The target is a cyclin N-terminal domain-containing protein from darkling beetles (Tenebrionidae), and the binder is a nanobody. Nothing here was tested at the bench: the structures and the effects on binding alike are computed.

Target sequence: MCLENESDLLSHWFLDIGKKSNMYNEPMLGEKTVKFFKQICDTFEQNTHVFIMSVEVAENYLRTKKSKNEKIADPLLAAVTISFICHKCEGALESLKVKHIVDLLFQLSKKSYSARQVLGMEGDILITLNGIIQMTTVLDDMDVIIEKYMSESRLKGSIRPLCLKILEYVYFERKKWFQQLKEIYSQNKECMNVFQHLISSKFYVPVSVLITAIELTHYRHVLDVDTVLADVTKHTKIHEDHVRLFAAKIIEVIKC

Starting nanobody sequence: QVQLQESGGGLVQAGGSLRLSCAASGRTSNIISMGWYRQAPGKERELVATILKIGEAFYADSVRGRFTIARDNAKNTVYLQMNSLNPEDTAVYYCNAGVWDLSTLRRTDYWGQGTQVTVSS

In silico complex, binder last:
């Protein structure tokens, strides 16, 4: 007989290696391109979720094109169109129109794009991805972790904006920290298997972001990082040093 | 490893303004936050404001709206602009720097010597 309580449900979540995320894949996008997606999102006042979706869609699109030996003839048109797709998926109150996209493309390139070109690119992206845009992201996993460990409402409301900002830096600097971690775990096949497990799990990135946020703020005087990490180890059987190592890499990249 | 030099304390009348500064020197590359705490006589040291290297600032409820923390990344210096001061703001103000220790994977805190702020009626 299964007992349904919060602890039992979360224990299953901590072991979940759900659908593979782009986090375990070799990064294709550099810092410059990822920051460009952030710029587009800021220009259109889009939230962090649209930013993350845009980066994930761009990674999937580029990876699929490479696997088919297909080139992206117009990377700028592709990038802005991906952001447009992700905006529409989010269902924002004020909808962007193709005209806004055409205007942005002109401002960025000084070339006149047509609505037909934007809609054609949209079609190519959707066909390339078999019509599949992943709507759930690591941000959803971040919210699970925040709810678990920051249940007091004053703490939860304060730390979430910082966690989202740190998560943006995790995306900006993904090539750097991914290569650094991969090198650390590259000693043998068993260590590489641990790395693949960690990066593909739902808990690893969100817990590491939360630990970083606590250590950066006065909330470290109220919430003990060692207590959080002991609980994560209880659920996952993963030694806390793996999380502390990634948090150290996150801190290293945000110091810049 | 990190040294903190405060300046700008003193005596001011209620309703007045004062600006504190704190310059960090030494091994400053691993500083992840800087801020201000204060301690009034007979009370525990309490947070006033903190600012992260990534730009986020946090304030105690008692100073929100009156105090502003800012940083100069090039100089590793943090400033606390204190406006609308009242006698309850009278305390020794301490600069704090949080430093990430890469060998232990933990935060270490460094403190200045403190600067007296006195607000007269």

Residues are numbered sequentially along each chain, not by an antibody scheme.

The site poses a mixed chemical problem. Its helices present a greasy surface, formed by target residues such as Leu162, Leu216, Ile251 and Ile254, but basic side chains surround it: Lys165, Arg220, Arg244 and Lys255. A binder must fill the greasy patches while answering the positive charge. The starting nanobody does some of each. Its Leu52 and Ile54 (CDR2) and Trp100 (CDR3) pack on the helices, while Glu56 pairs with Lys165 and Asp109 with Arg220. Its own Lys53, however, lies against Lys255.

## Trial 1: Leu52Phe, Trp100Leu, Asp109Glu

The first trial makes three changes to the starting design. Leu52 in CDR2 packs on the target's Leu162 and Leu216. In CDR3, Trp100 covers Glu215, Ala248 and Ile251, and Asp109 forms a salt bridge with Arg220.

Computed binding goes sharply down, and the starting design remains the incumbent. The model finds no reliable placement for the altered nanobody, so no new contacts can be read. Leucine offers less surface than tryptophan, which may contribute, but the three changes cannot be separated.

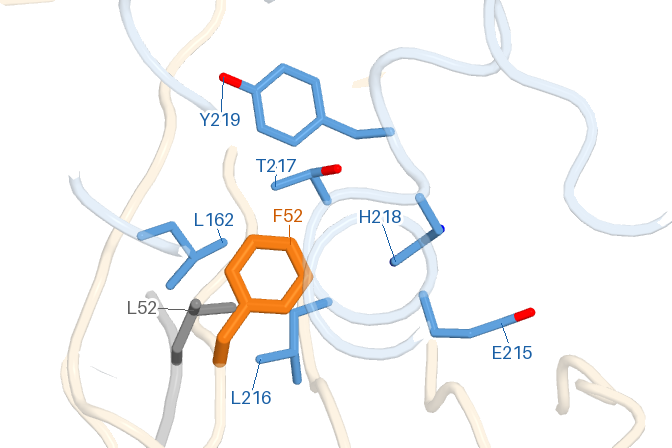
Close-up of Leu52Phe, with the old side chain gray, the new one orange and target residues blue, including Leu162, Leu216 and Thr217. Dashes in these pictures mark polar contacts in a single prediction; the text goes by what most predictions agree on, which may be fewer bonds.

## Trial 2: Ile54Leu, Ala57Lys

Both changes lie in CDR2. Ile54 packs on the target's Lys165, Tyr169 and Ile254; Ala57 has no lasting contact with the target.

The pair brings a predicted gain and becomes the incumbent. Leu54 still packs on Tyr169 and Ile254 but no longer on Lys165, Lys57 touches nothing steadily, and the neighboring Leu52 adds Thr217. These small shifts do not clearly explain the gain, nor show which change matters.

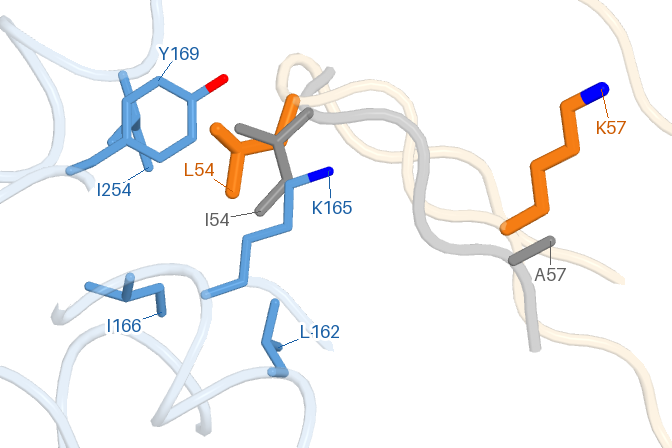
Close-up of Ile54Leu and Ala57Lys, with target residues including Lys165, Tyr169 and Ile254.

## Trial 3: Lys53Val

This single change replaces the CDR2 lysine that packs against the target's Lys255.

Computed binding goes up by a large margin, and Val53 is carried forward. Valine packs on Ile254 as well as Lys255. The likely reason is twofold: a positive charge no longer faces another, and a greasy side chain suits Ile254.

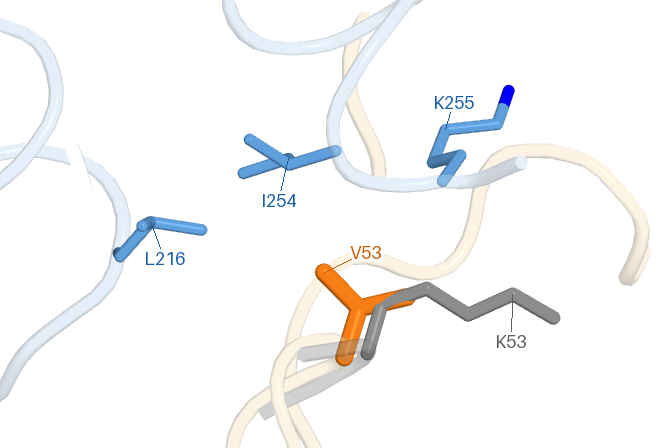
Close-up of Lys53Val beside the target's Leu216, Ile254 and Lys255.

## Trial 4: Ser29Gly, Leu54Lys, Glu56Gln

In CDR1, the backbone of Ser29 hydrogen-bonds to the target's Lys255. In CDR2, Leu54 packs on Tyr169 and Ile254, and Glu56 forms a salt bridge with Lys165.

The result is a large predicted loss, and the incumbent stands. The model no longer places the binder with confidence. Lys54 adds positive charge close to Lys165 while Gln56 removes the negative charge that answered it, a plausible cause, though the trial cannot apportion blame.

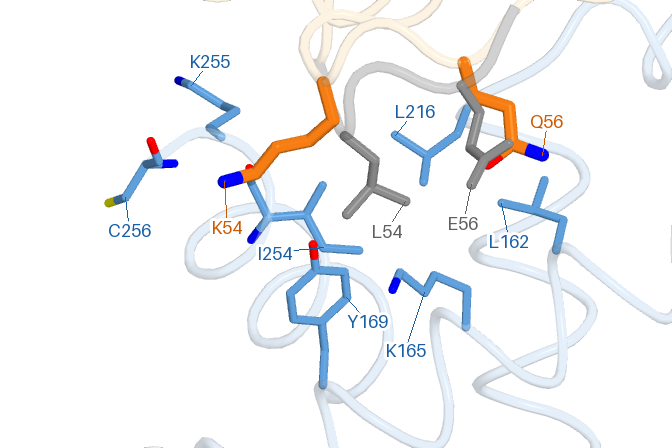
Close-up of Leu54Lys and Glu56Gln, with target residues including Lys165, Tyr169 and Ile254.

## Trial 5: Leu54Pro, Arg107Tyr

Leu54 again packs on Tyr169 and Ile254. Arg107, in CDR3, uses its side chain to hydrogen-bond to the backbone of the target's Glu215 and Leu216, and it packs on Glu215 and Arg220.

Computed binding falls steeply, so neither change is kept. Again no dependable complex emerges. Tyrosine lacks arginine's positive charge, which may matter beside Glu215, but proline arrives at the same time and could be equally responsible.

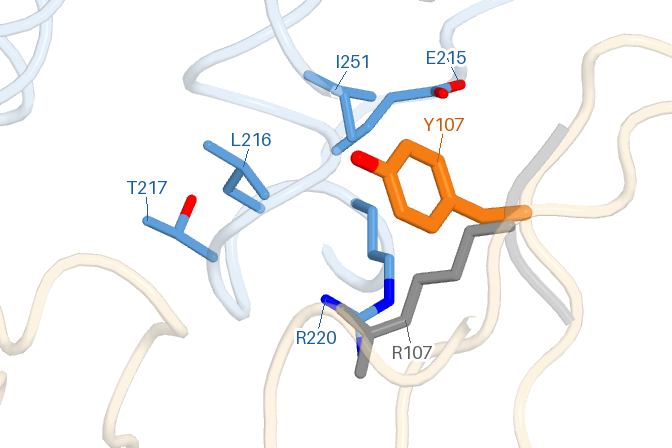
Close-up of Arg107Tyr, with target residues including Glu215, Leu216 and Arg220.

## Trial 6: Leu52Thr, Leu54Ile

Leu52 packs on the target's Leu162, Leu216 and Thr217; Leu54 packs on Tyr169 and Ile254.

Computed binding is essentially unchanged, and the incumbent stays. Thr52 keeps only Leu216, whereas Ile54 reaches Leu162, Lys165, Tyr169 and Ile254. Ser33 also gains a hydrogen bond to the backbone of Leu216, while Arg106 loses a salt bridge with Glu240. Wider greasy contact at 54 may offset the smaller, more polar side chain at 52.

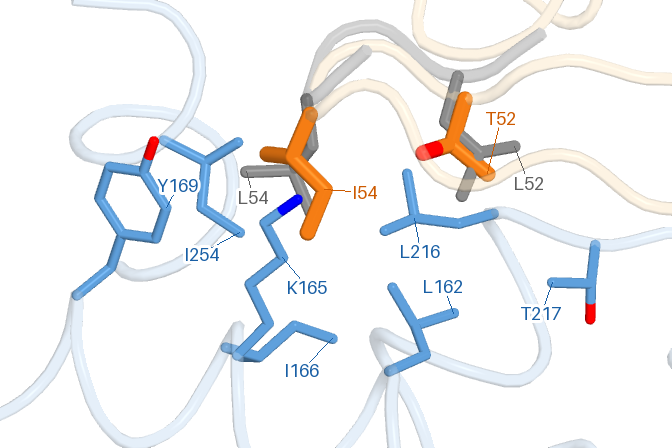
Close-up of Leu54Ile and Leu52Thr, with target residues including Leu162, Lys165, Leu216 and Ile254.

## Trial 7: Glu56Asp, Leu105His

Glu56 in CDR2 packs on and forms a salt bridge with the target's Lys165. Leu105 in CDR3 packs on Arg244.

There is a predicted gain, and both changes enter the incumbent. Asp56 preserves the salt bridge. His105 packs on Arg244, Leu245 and Ala248, and its backbone hydrogen-bonds to Arg244; nearby, Ile32 now packs on Ile251. The broader CDR3 contact may help, but the two changes are not tested apart.

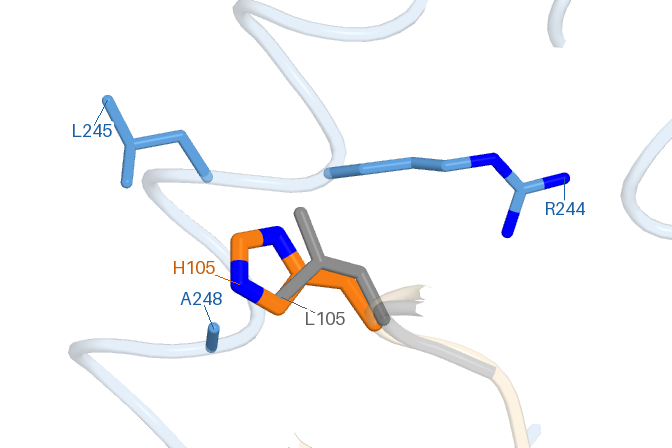
Close-up of Leu105His beside the target's Arg244, Leu245 and Ala248.

## Trial 8: Asp109Ser

Here Asp109 is changed alone. It forms a salt bridge with the target's Arg220.

The predicted loss is large, and Asp109 is retained. Ser109 makes only slight contact with His218. Tyr37 and Leu47 in the framework also shift their contacts, and Ile32 loses Ile251. Serine has no charge with which to answer Arg220, the most likely reason for the fall.

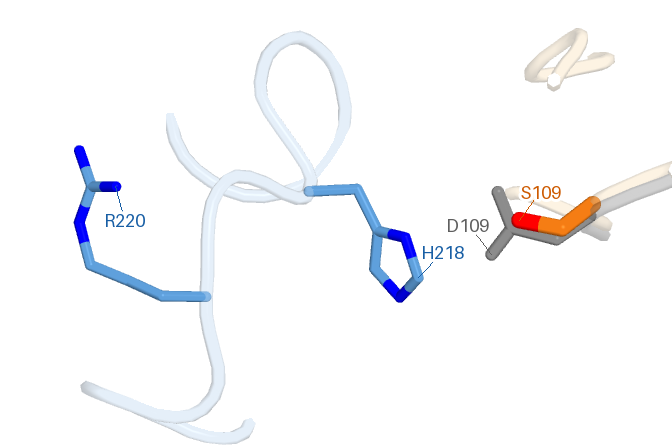
Close-up of Asp109Ser beside the target's His218 and Arg220.

## Trial 9: Leu52Tyr, His105Phe, Asp109Pro

Leu52 packs on Leu162, Leu216 and Thr217; His105 covers Arg244, Leu245 and Ala248; Asp109 pairs with Arg220.

Computed binding goes sharply down, and the incumbent is unchanged. Tyr52 makes numerous contacts, including hydrogen bonds to His221 and the backbone of Thr217, and Phe105 reproduces the histidine's contacts. Pro109 has no steady contact. As in the serine trial, the missing charge opposite Arg220 is a likely contributor, which new contacts elsewhere do not make good.

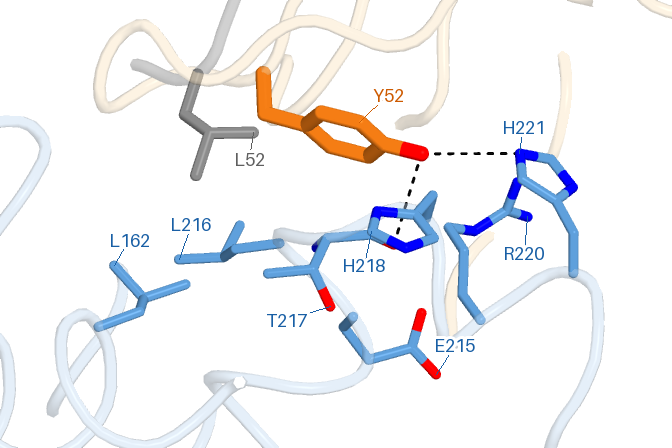
Close-up of Leu52Tyr, with target residues including Leu216, Thr217, His218 and His221.

## Trial 10: Val53Leu, His105Tyr

Val53 packs on the target's Ile254 and Lys255, and His105 on Arg244, Leu245 and Ala248.

This pair gives a plain predicted loss and is not adopted. Yet Leu53 and Tyr105 both keep the contacts of the residues they replace. Ile32 loses Ile251 and Tyr37 its packing on His221, while Arg107 gains a hydrogen bond to the backbone of Thr217. The contacts offer no firm explanation.

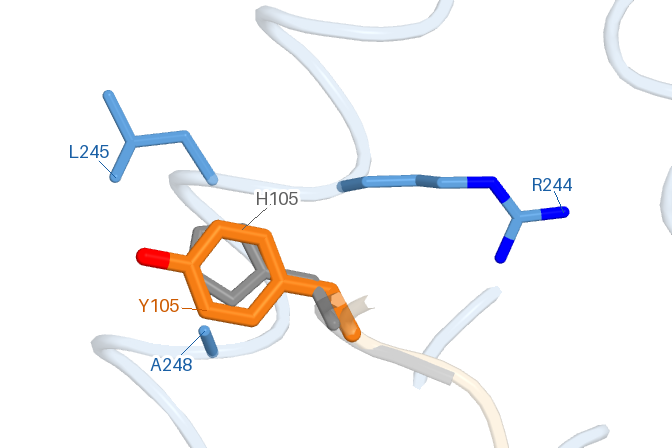
Close-up of His105Tyr beside the target's Arg244, Leu245 and Ala248.

## Trial 11: Asn30Ser, His105Ala

Asn30, in CDR1, hydrogen-bonds to the target's Lys255. His105 is the CDR3 residue lying against Arg244, Leu245 and Ala248.

Computed binding drops heavily; the incumbent holds. Ser30 is left with little contact to Lys255. Ala105 keeps its backbone hydrogen bond and packing on Arg244 but gives up Leu245 and Ala248. Both smaller side chains reach less of the target, a reasonable cause, although their shares are unknown.

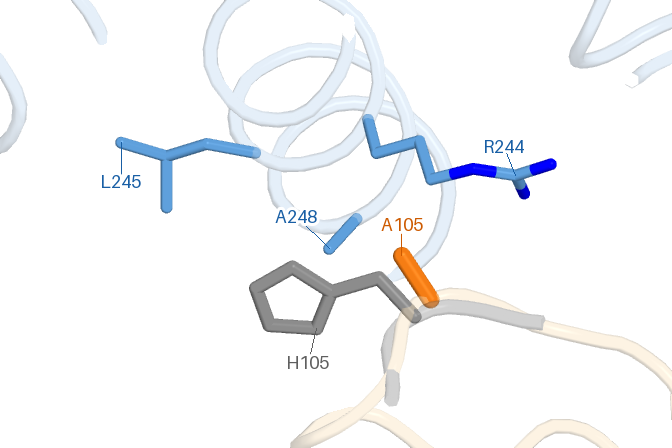
Close-up of His105Ala beside the target's Arg244, Leu245 and Ala248.

## Trial 12: Ser29Asp

Ser29 is changed alone. Its backbone hydrogen-bonds to the target's Lys255.

Computed binding barely moves, and serine stays in the incumbent. Asp29 makes the same hydrogen bond. Because the backbone supplies it, the identity of the side chain probably matters little here.

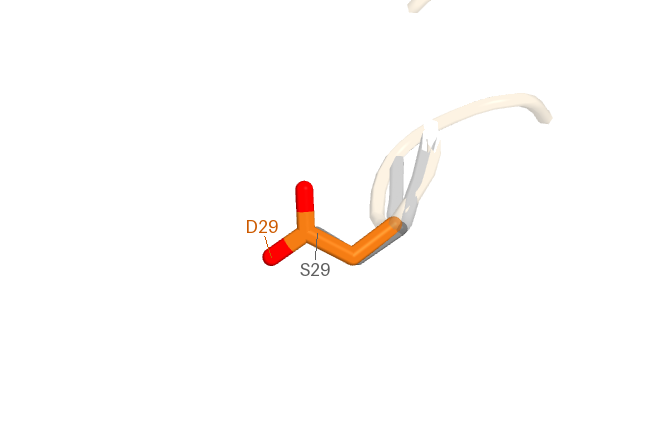
Close-up of Ser29Asp, where no target residue lies close enough to be drawn.

## Trial 13: Leu54Ile, Asp56His

Leu54 packs on the target's Lys165, Tyr169 and Ile254, with a backbone hydrogen bond to Lys165. Asp56 forms a salt bridge with the same lysine.

A large predicted loss follows, and neither change is carried forward. Ile54 keeps every contact and adds Ile166, but His56 packs on Pro161 and Leu162 instead of pairing with Lys165. Loss of that negative charge is the likelier cause.

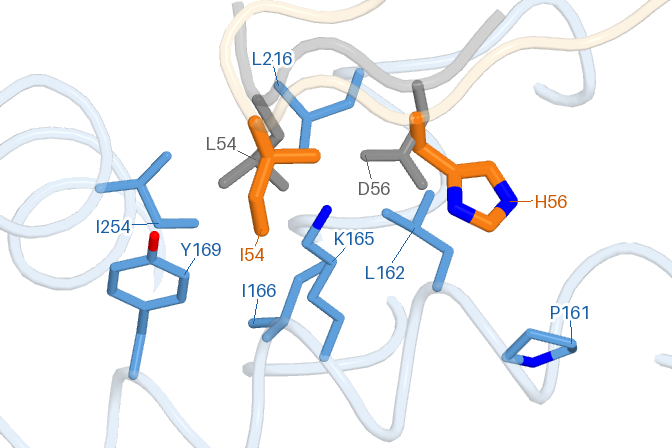
Close-up of Leu54Ile and Asp56His, with target residues including Pro161, Leu162, Lys165 and Ile254.

## Trial 14: Leu52Phe, Leu54Gln, Phe58Met

All three changes fall in CDR2. Leu52 packs on Leu162, Leu216 and Thr217; Leu54 on Lys165, Tyr169 and Ile254; Phe58 on Thr217 and His218.

Computed binding collapses, and the incumbent remains. The model cannot settle on a bound arrangement. Polar Gln54 suits the greasy surface near Ile254 poorly, which may contribute, but the changes are inseparable.

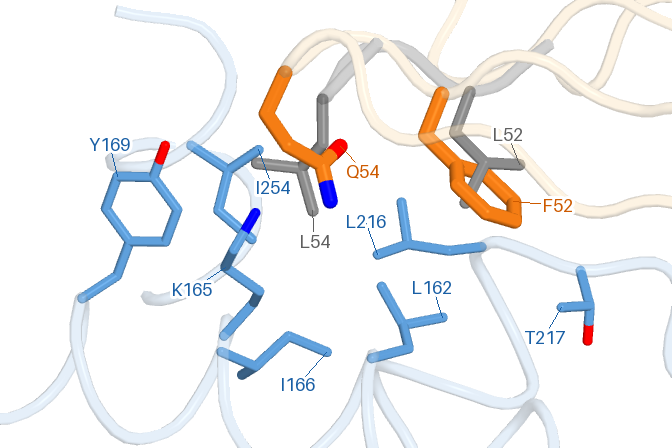
Close-up of Leu54Gln and Leu52Phe, with target residues including Leu162, Leu216, Thr217 and Ile254.

## Trial 15: Ser29Asp, Ser33Ala, Leu54Ile

Ser29 contributes its backbone hydrogen bond to Lys255, Ser33 only grazes Leu216, and Leu54 packs on Lys165, Tyr169 and Ile254.

Together they yield a predicted gain and form the new incumbent. All three positions keep their earlier contacts; the backbone of Arg107 adds a hydrogen bond to Arg220. That bond also appears in Trials 6 and 11, without a gain, so the contacts leave this improvement largely unexplained.

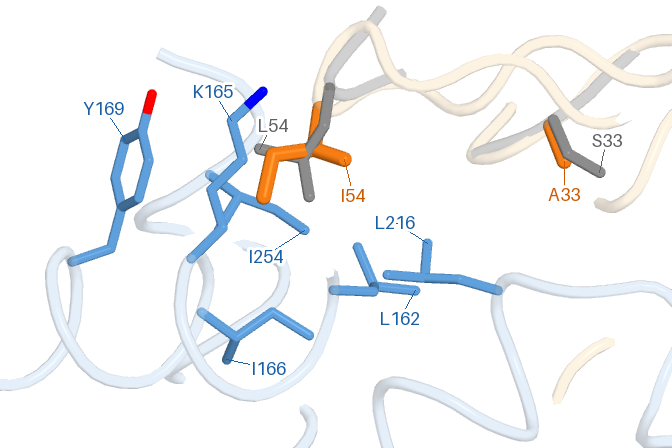
Close-up of Leu54Ile and Ser33Ala, with target residues including Lys165, Tyr169, Leu216 and Ile254.

## What this target wants from a binder

The last incumbent is the best design overall, with computed binding far above the start. It carries Asp29, Ala33, Val53, Asp56, Lys57 and His105, and position 54 is isoleucine once more.

Best design sequence: QVQLQESGGGLVQAGGSLRLSCAASGRTDNIIAMGWYRQAPGKERELVATILVIGDKFYADSVRGRFTIARDNAKNTVYLQMNSLNPEDTAVYYCNAGVWDLSTHRRTDYWGQGTQVTVSS

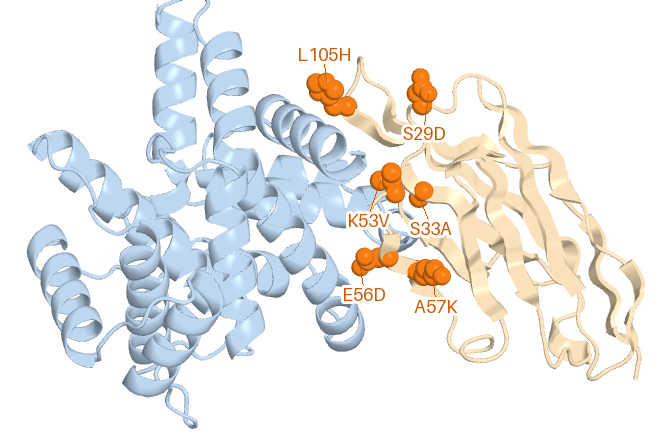
The whole complex, with the target pale blue, the nanobody pale orange and the side chains that differ from the start shown as orange spheres.

The predictions favor a greasy CDR2 flanked by acids. The clearest lessons come from single changes: valine at 53 is preferred to lysine beside Ile254 and Lys255, and aspartate at 109 to serine opposite Arg220. Position 56 appears to need an acid for Lys165, since glutamine and histidine occur only in losing combinations. At 54, leucine and isoleucine both serve; lysine, proline and glutamine appear only in failures, always with other changes.

Leucine at 52 is a sound choice. Threonine is tolerated alongside Ile54, while phenylalanine and tyrosine occur only in losing sets. Histidine at 105 is favored more tentatively, because its replacements were never tested alone. Asn30, Trp100 and Arg107 are worth keeping for their contacts with Lys255, the Ala248 and Ile251 surface, and Glu215, though their individual value is unproven. Position 29 seems free to vary between serine and aspartate.

Above all, the predictions advise against placing positive charge beside the target's lysines, or giving up an acid that pairs with a basic residue in exchange for extra contacts elsewhere.